# Fitting a nanobody to a Macrococcus helix-turn-helix protein

The target is a helix-turn-helix domain-containing protein from Macrococcus, possibly just one domain of it.

Target sequence: MVDVEELKRVMVNKGVTNERLSEELNIDPSTLYRRLKNKGSKFNIEEAQKIKEVLNLSDRAAIKIFFKK

Starting nanobody: QVQLQESGGGLVMTGGSLRLSCAVSGRILSSWSMAWFRQAPGKEREFVSGMILSDGYTYSADSVKDRFTISRDKTKNTVYLQMNSLKPEDTAVYYCAASRSLFALMRGSADSFAYWGQGTQVTVSS

This is the structural model for those sequences.
């Protein structure tokens, strides 16, 4: 389960917009918006890796976001 | 070069316990994931239990989550699978696998793991 609220918070802190992130993931901004509304359930491994790179997440931060209990 | 070596398999009675070991040789990083898979005759390889090395996060398949526990001994570079309350349907070849991605456990798919051991047979008799 993905912690979408924490992901959004980190995006704001790092100045990464939905538009920029959608470009990095090679998906439409509307698709990214829907994935975030659907608790991030449709991110695949490649997309999660790209998010980690774009946001410069530590391993711990990535685990907290993508493997929320 | 990373190599994985399973041991600890064997024949056990229903209700019994076994502990499988996966010895890791070579360089692995804390960001890696490791997992146990199993393959019964005539079936596809299925995910059993996995962990992310850096955090100790673990996840187990629903069919085994109350009975099997994955763990790691950092000093011996070894990952274990403690299997309790064994049932005949647990009979399979058990494989240790590793991935360079901590995200490999998002799917639990064998395709997400690049390094594999040779397997160890577990047979649970009635």
């Amino acid at each position: 389960m993905v912690d979408v609220e924490e992901l959004k918070r980190v995006m704001v802190n790092k100045g990464v917009t939905n538009e920029r992130l959608s470009e990095e993931l090679n998906i439409d901004p509307s698709t990214l918006y829907r994935r975030l509304k659907n608790k991030g359930s449709k991110f695949n491994i490649e997309e999660a890796q790209k998010i980690k790179e774009v946001l410069n997440l530590s391993d711990r931060a990535a685990i907290k976001i993508f493997f929320k209990k | 070069q990373v190599q994985l070596q399973e041991s600890g398999g064997g024949l056990v009675m229903t209700g019994g316990s076994l502990r499988l070991s996966c010895a890791v040789s070579g360089r692995i990083l804390s960001s890696w994931s490791m997992a146990w898979f199993r393959q019964a005759p005539g079936k596809e390889r299925e995910f059993v239990s996995g962990m992310i090395l850096s955090d100790g996060y673990t996840y187990s398949a629903d069919s085994v989550k109350d009975r099997f526990t994955i763990s790691r001994d950092k000093t011996k570079n070894t990952v274990y699978l403690q299997m309790n309350s064994l049932k005949p349907e647990d009979t399979a070849v058990y494989y240790c696998a590793a991935s360079r991605s901590l995200f490999a456990l998002m799917r639990g798919s064998a395709d997400s793991f690049a390094y594999w051991g040779q397997g160890t047979q577990v047979t649970v008799s009635s």

The site combines helices and loops. Its hydrophobic residues include Phe43, Ile45, Ala48, Ala62, Ile63, Phe66 and Phe67, and its polar ones include Asn44, Gln49, Lys52, Asp59 and Arg60. Numbering runs sequentially along each chain and follows no antibody scheme.

All structures and binding effects here are computed, and none has been tested experimentally. Every swap is in the binder, and each variant is compared with the reference, the best design so far.

## The binding loops and the hydrophobic surface

Carrying I52R, Y57F and S112G, the binder is predicted to bind far more weakly than the starting reference. Its Ile52 originally rests against target Ile63 and Phe67, Tyr57 meets Phe67, and Ser112 grazes Ile45. The variant cannot be placed reliably. A charged arginine may suit that hydrophobic surface poorly, but the swaps cannot be separated.

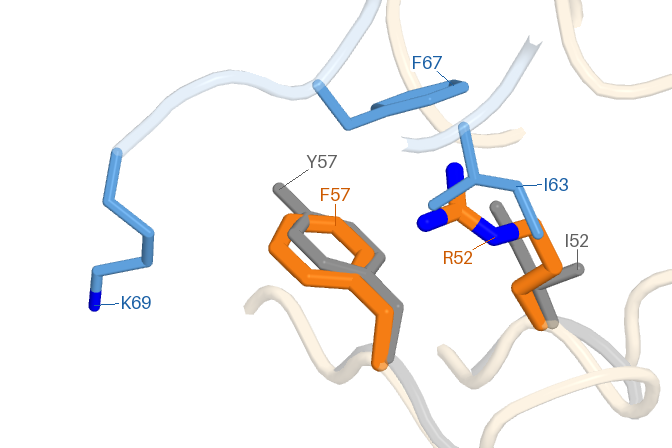
I52R and Y57F are laid onto the earlier pose near target Ile63 and Phe67, with old side chains gray, new ones orange and target residues blue. Throughout, dashed lines are the polar contacts of just the one model drawn; the description keeps to bonds found in a majority of the models.

The binder with M106A should bind much less avidly than the reference. Its Met106, in CDR3, lies against target Ala48 and Phe67, and with alanine no dependable complex emerges. The long, flexible side chain probably fills space that a methyl group cannot.

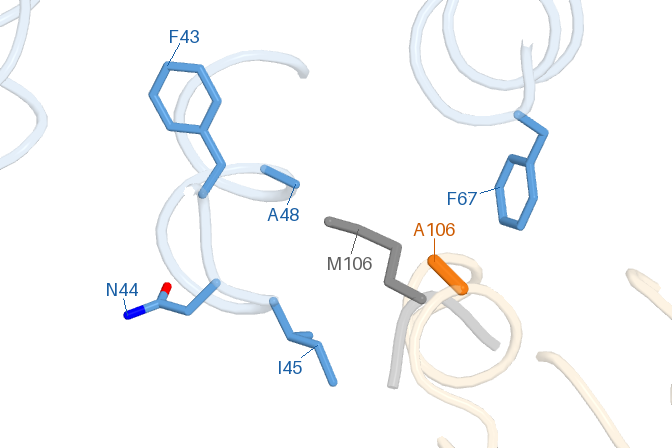
M106A is shown with target Phe43, Ala48 and Phe67.

Here S31Q, S54G and S101R sharply lower predicted binding. The binder's serines only brush the target: Ser31 at Asp59, Ser54 at Asp59 and Ile63, and Ser101 at Ile45 and Gln49. The variant's placement is uncertain, and those light contacts do not explain so large a loss.

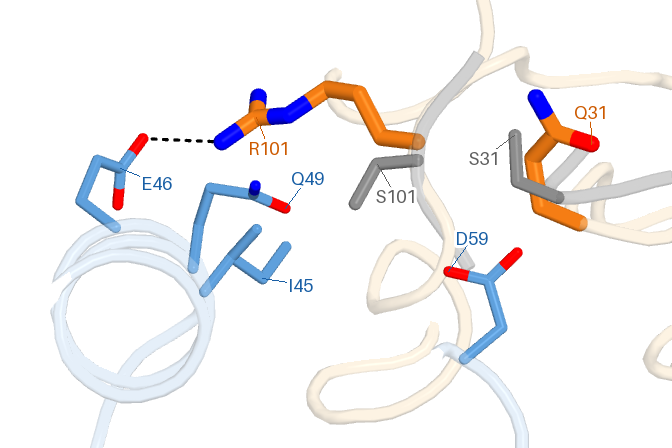
S101R and S31Q are shown with target Ile45, Glu46, Gln49 and Asp59.

Carrying L105F, the binder is greatly impaired in modeled binding. Both side chains touch target Phe67, but their neighbors shift. Binder Leu102 gains target Lys52, while binder Phe103 gains Phe67 and loses Ala62. The larger ring may disturb how CDR3 sits.

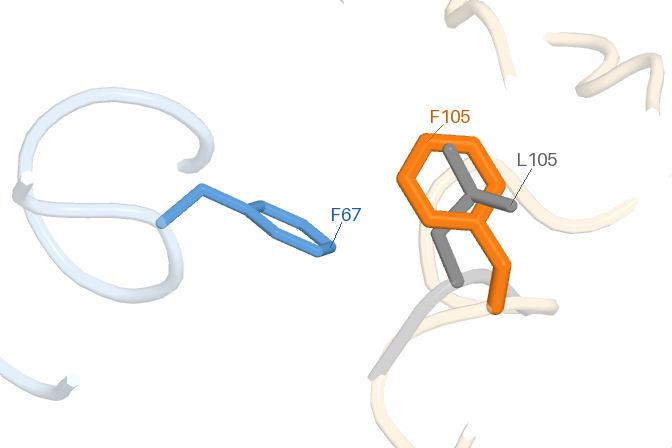
L105F is shown beside target Phe67.

## Around target Arg60, Ile63 and Gln49

The binder with S33A, D55E and S101T should bind more avidly, and it becomes the reference. Where binder Asp55 touches only target Ile63, the longer Glu55 also meets Asp59 and forms a salt bridge with Arg60. Binder Thr101 turns a glancing contact into a hydrogen bond to target Gln49, while position 33 makes no lasting contact either way.

Binder Tyr57 also gains target Ile63, and Leu102 and Phe103 gain target Phe67. The new polar links plausibly help, though no swap can take sole credit.

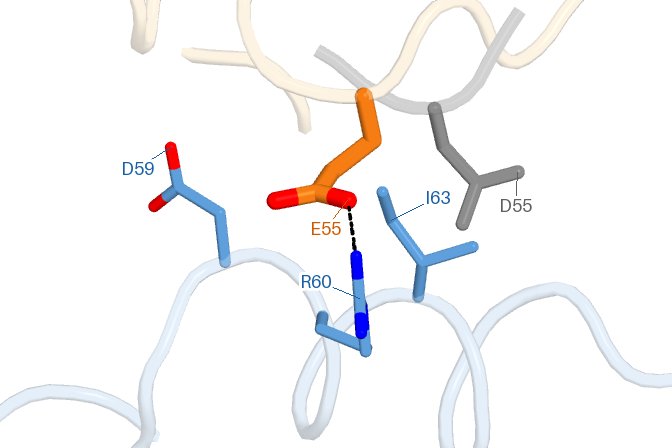
D55E is shown with target Asp59, Arg60 and Ile63.

Here I52L lowers predicted binding. Leucine keeps the contacts with target Ile63 and Phe67, and binder Leu102 gains Ile63. However, binder Ser54 loses a hydrogen bond to target Asp59, Tyr57 leaves Ile63, and Phe103 leaves Phe67. Moving the side chain's branch point seems to unsettle its neighbors.

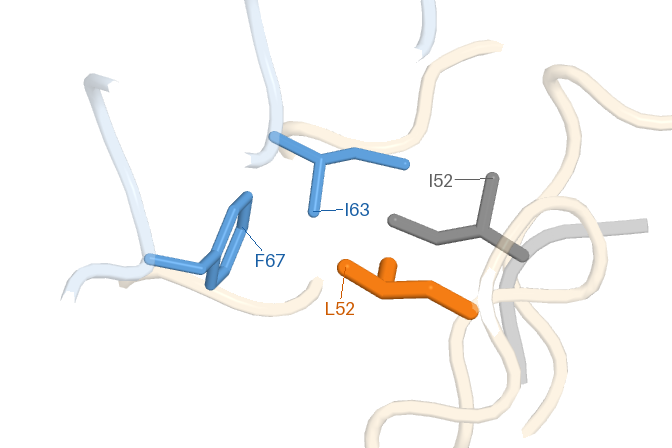
I52L is shown with target Ile63 and Phe67.

## CDR3 and the surface around target Ile45

Carrying R107Y, S109R and S112N, the binder is improved in predicted binding and becomes the reference. Its Tyr107 keeps arginine's hydrogen bond to the backbone of target Phe43. Asn112 settles against target Ile45, which serine only grazes, and position 109 still has no steady partner. Binder Met106 gains target Phe66, while Phe103 loses Phe67. Closer packing may explain the gain, which belongs to the swaps jointly.

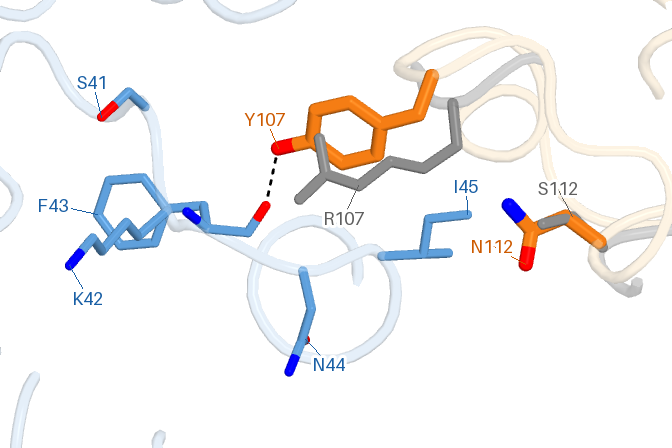
R107Y and S112N are shown with target Phe43, Asn44 and Ile45.

The binder with F103L should bind less avidly than the reference. Its Phe103 touches target Ile45, Ala48, Gln49, Lys52, Ala62 and Phe66, whereas leucine keeps only Ala48, Gln49 and Phe66. Binder Tyr107 picks up Ile45, but that apparently cannot replace the reach of the ring.

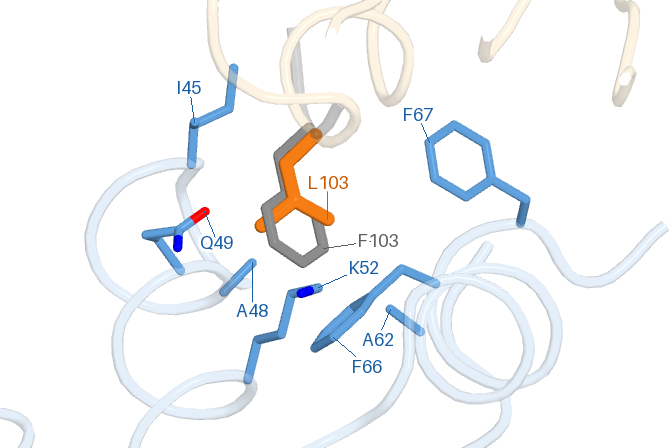
F103L is shown with target Ile45, Ala48, Gln49, Lys52, Ala62 and Phe66.

Here S31R, F103L and L105V steeply lower predicted binding. In the reference, Ser31 skims target Asp59, Phe103 makes its broad contact, and Leu105 leans on target Phe67. The variant has no trustworthy pose. It fares worse than F103L alone, suggesting a further cost from the arginine, the shorter valine or both.

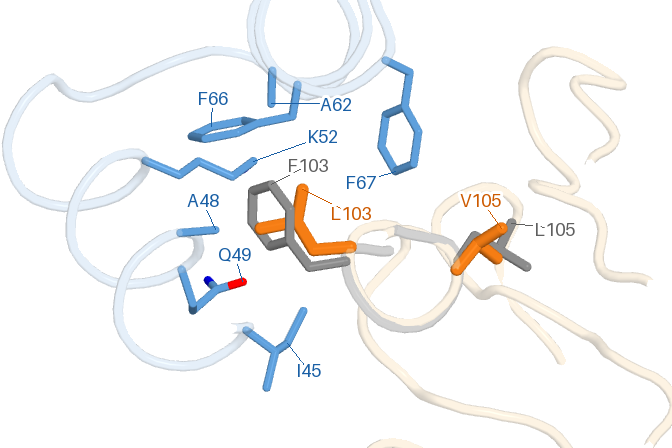
F103L and L105V are shown with target Ala48, Gln49, Phe66 and Phe67.

Carrying E55K, L102V and Y107R, the binder is severely impaired in computed binding. The old side chains supply the salt bridge to target Arg60, packing against Asp59 and Phe67, and the hydrogen bond to Phe43, respectively. No reliable arrangement replaces them. Lysine may repel Arg60, though the other swaps could contribute.

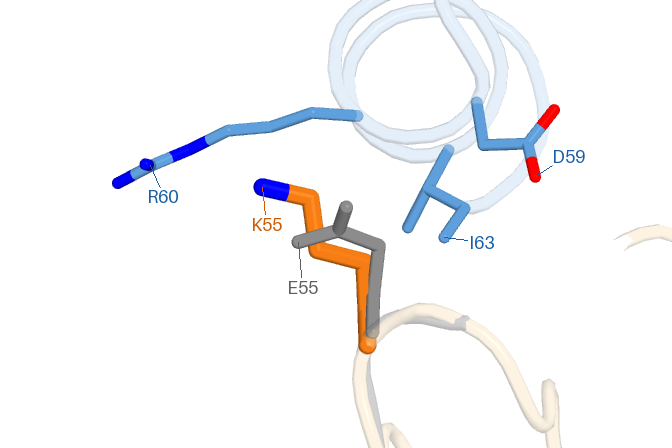
E55K is laid onto the earlier pose near target Asp59, Arg60 and Ile63.

The binder with G108P should bind more avidly, and it takes over as the reference. Neither glycine nor proline steadily touches the target, but neighboring Tyr107 now nestles against target Asn44 and Ile45. Proline restricts the backbone, so it may hold CDR3 in a shape that suits the site.

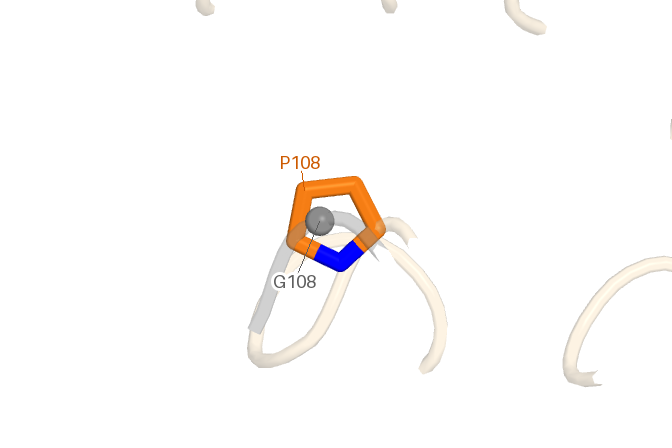
G108P is shown with no target residue close enough to draw.

## Across CDR2 and CDR3

Here E55D, T101S and N112A lower predicted binding. Binder Asp55 keeps target Ile63 but loses Asp59 and the Arg60 salt bridge. Ser101 gives up the hydrogen bond to target Gln49, and Ala112 loses hold of target Ile45. Each replacement is smaller, which suggests that reach matters even when charge or a hydroxyl is preserved.

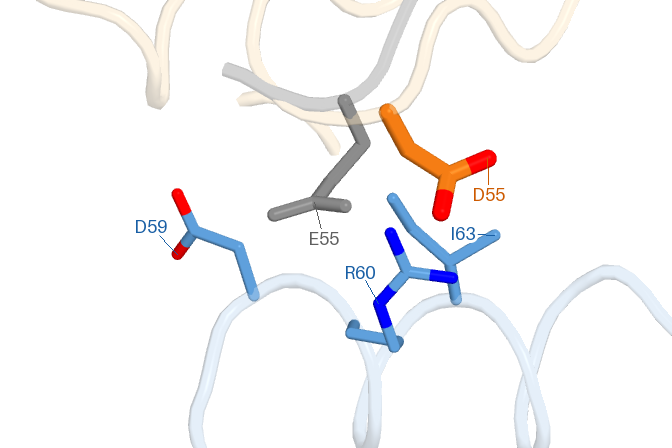
E55D is shown with target Asp59, Arg60 and Ile63.

Carrying S31N, F103L and M106Y, the binder is expected to bind far more weakly than the reference. Its position 31 still just brushes target Asp59, and Leu103 loses target Ile45 and Ala62. Tyr106 keeps methionine's partners and adds target Val2 and Phe43, hydrogen bonding to the latter's backbone.

Meanwhile, binder Ser54 and Glu55 stop packing against target Asp59, and the Arg60 salt bridge breaks. New contacts in one loop may come at the expense of fit in another.

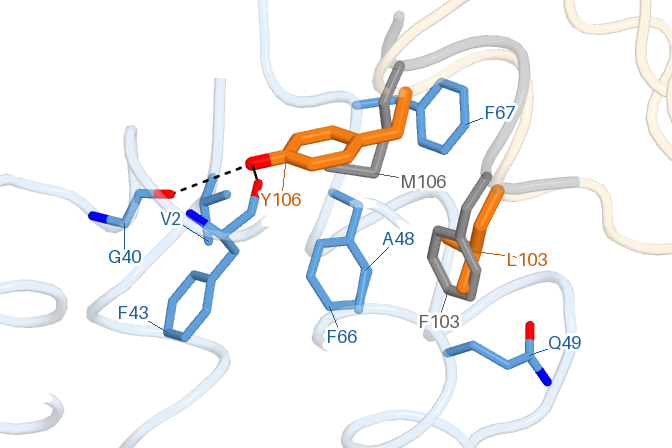
F103L and M106Y are shown with target Val2, Phe43, Ala48, Phe66 and Phe67.

The binder with F103M, Y107F and N112Y should bind much less avidly. All three original residues touch target Ile45, and Tyr107 also hydrogen bonds to target Phe43. The variant finds no convincing placement. Losing the ring at 103 or crowding Ile45 from position 112 could be responsible, as could removing the hydroxyl at 107.

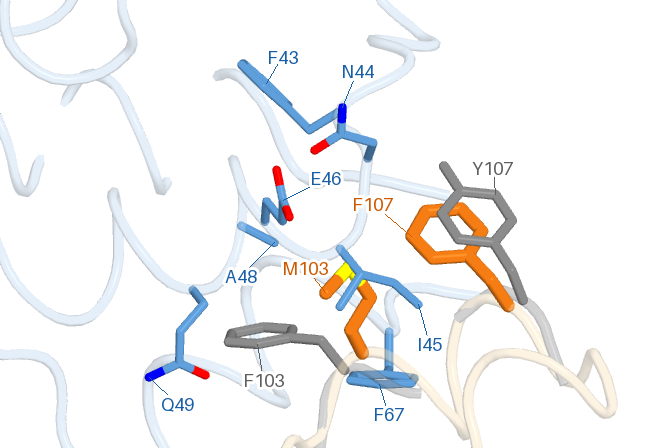
F103M and Y107F are laid onto the earlier pose near target Phe43, Asn44, Ile45 and Ala48.

Here Y57M, T101H and N112L greatly lower modeled binding. Binder Tyr57 lies against target Ile63 and Phe67, whereas methionine merely grazes Ile63. His101 touches target Gln49 without threonine's hydrogen bond, and Leu112 keeps target Ile45. Binder Tyr59 gains target Phe67, but Leu105 loses it, Glu55 leaves target Asp59, and Tyr107 loses its hydrogen bond. The cost seems spread across the interface.

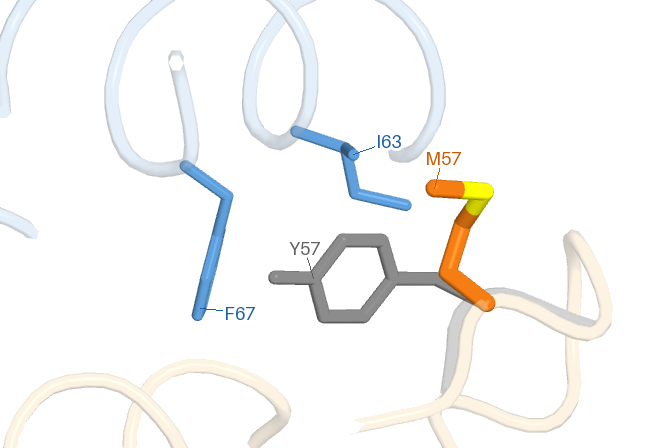
Y57M is shown with target Ile63 and Phe67.

Carrying E55W, F103Y and Y107I, the binder is heavily impaired in predicted binding. The original residues provide the salt bridge to target Arg60, the packing around Ala48 and Phe66, and the contacts from Phe43 to Ile45. Without a dependable pose, the cause stays open. Tryptophan cannot form the salt bridge, tyrosine brings a hydroxyl to a largely hydrophobic spot, and isoleucine has less reach.

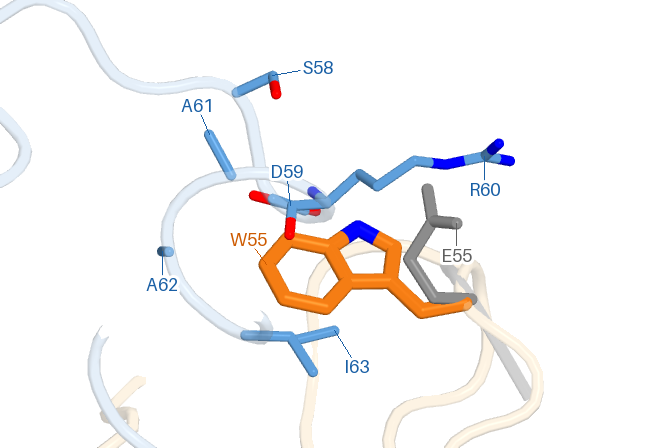
E55W is laid onto the earlier pose near target Asp59, Arg60 and Ile63.

## The whole interface

The best design is the G108P variant, which also carries S33A, D55E, S101T, R107Y, S109R and S112N. It is predicted to bind far better than the start, with a confidently modeled interface.

Final sequence: QVQLQESGGGLVMTGGSLRLSCAVSGRILSSWAMAWFRQAPGKEREFVSGMILSEGYTYSADSVKDRFTISRDKTKNTVYLQMNSLKPEDTAVYYCAASRTLFALMYPRADNFAYWGQGTQVTVSS

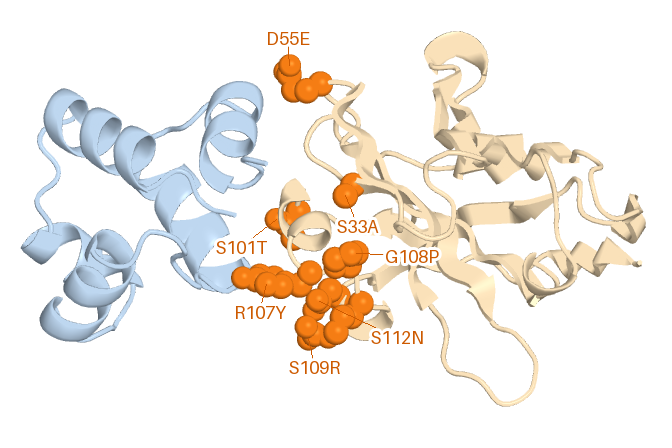
The final complex shows the target in pale blue and the binder in pale orange, with side chains that differ from the start as orange spheres.

The predictions favor a closely fitted hydrophobic center. Binder Phe103 spans the surface from target Ile45 to Phe66, while binder Ile52, Tyr57, Leu102, Leu105 and Met106 gather around target Phe67. Single swaps support phenylalanine over leucine at 103, methionine over alanine at 106, leucine over phenylalanine at 105, and isoleucine over leucine at 52.

Around that center, they favor a glutamate at 55 that reaches target Arg60, a threonine at 101 that hydrogen bonds to Gln49, and tyrosine at 107 and asparagine at 112 beside Ile45. The evidence for these comes from combined swaps. Proline at 108 is favored on its own, probably for loop shape.

The models argue against resizing the central side chains or giving up the surrounding polar links and, more tentatively, against positive charge at binder positions 52 and 55.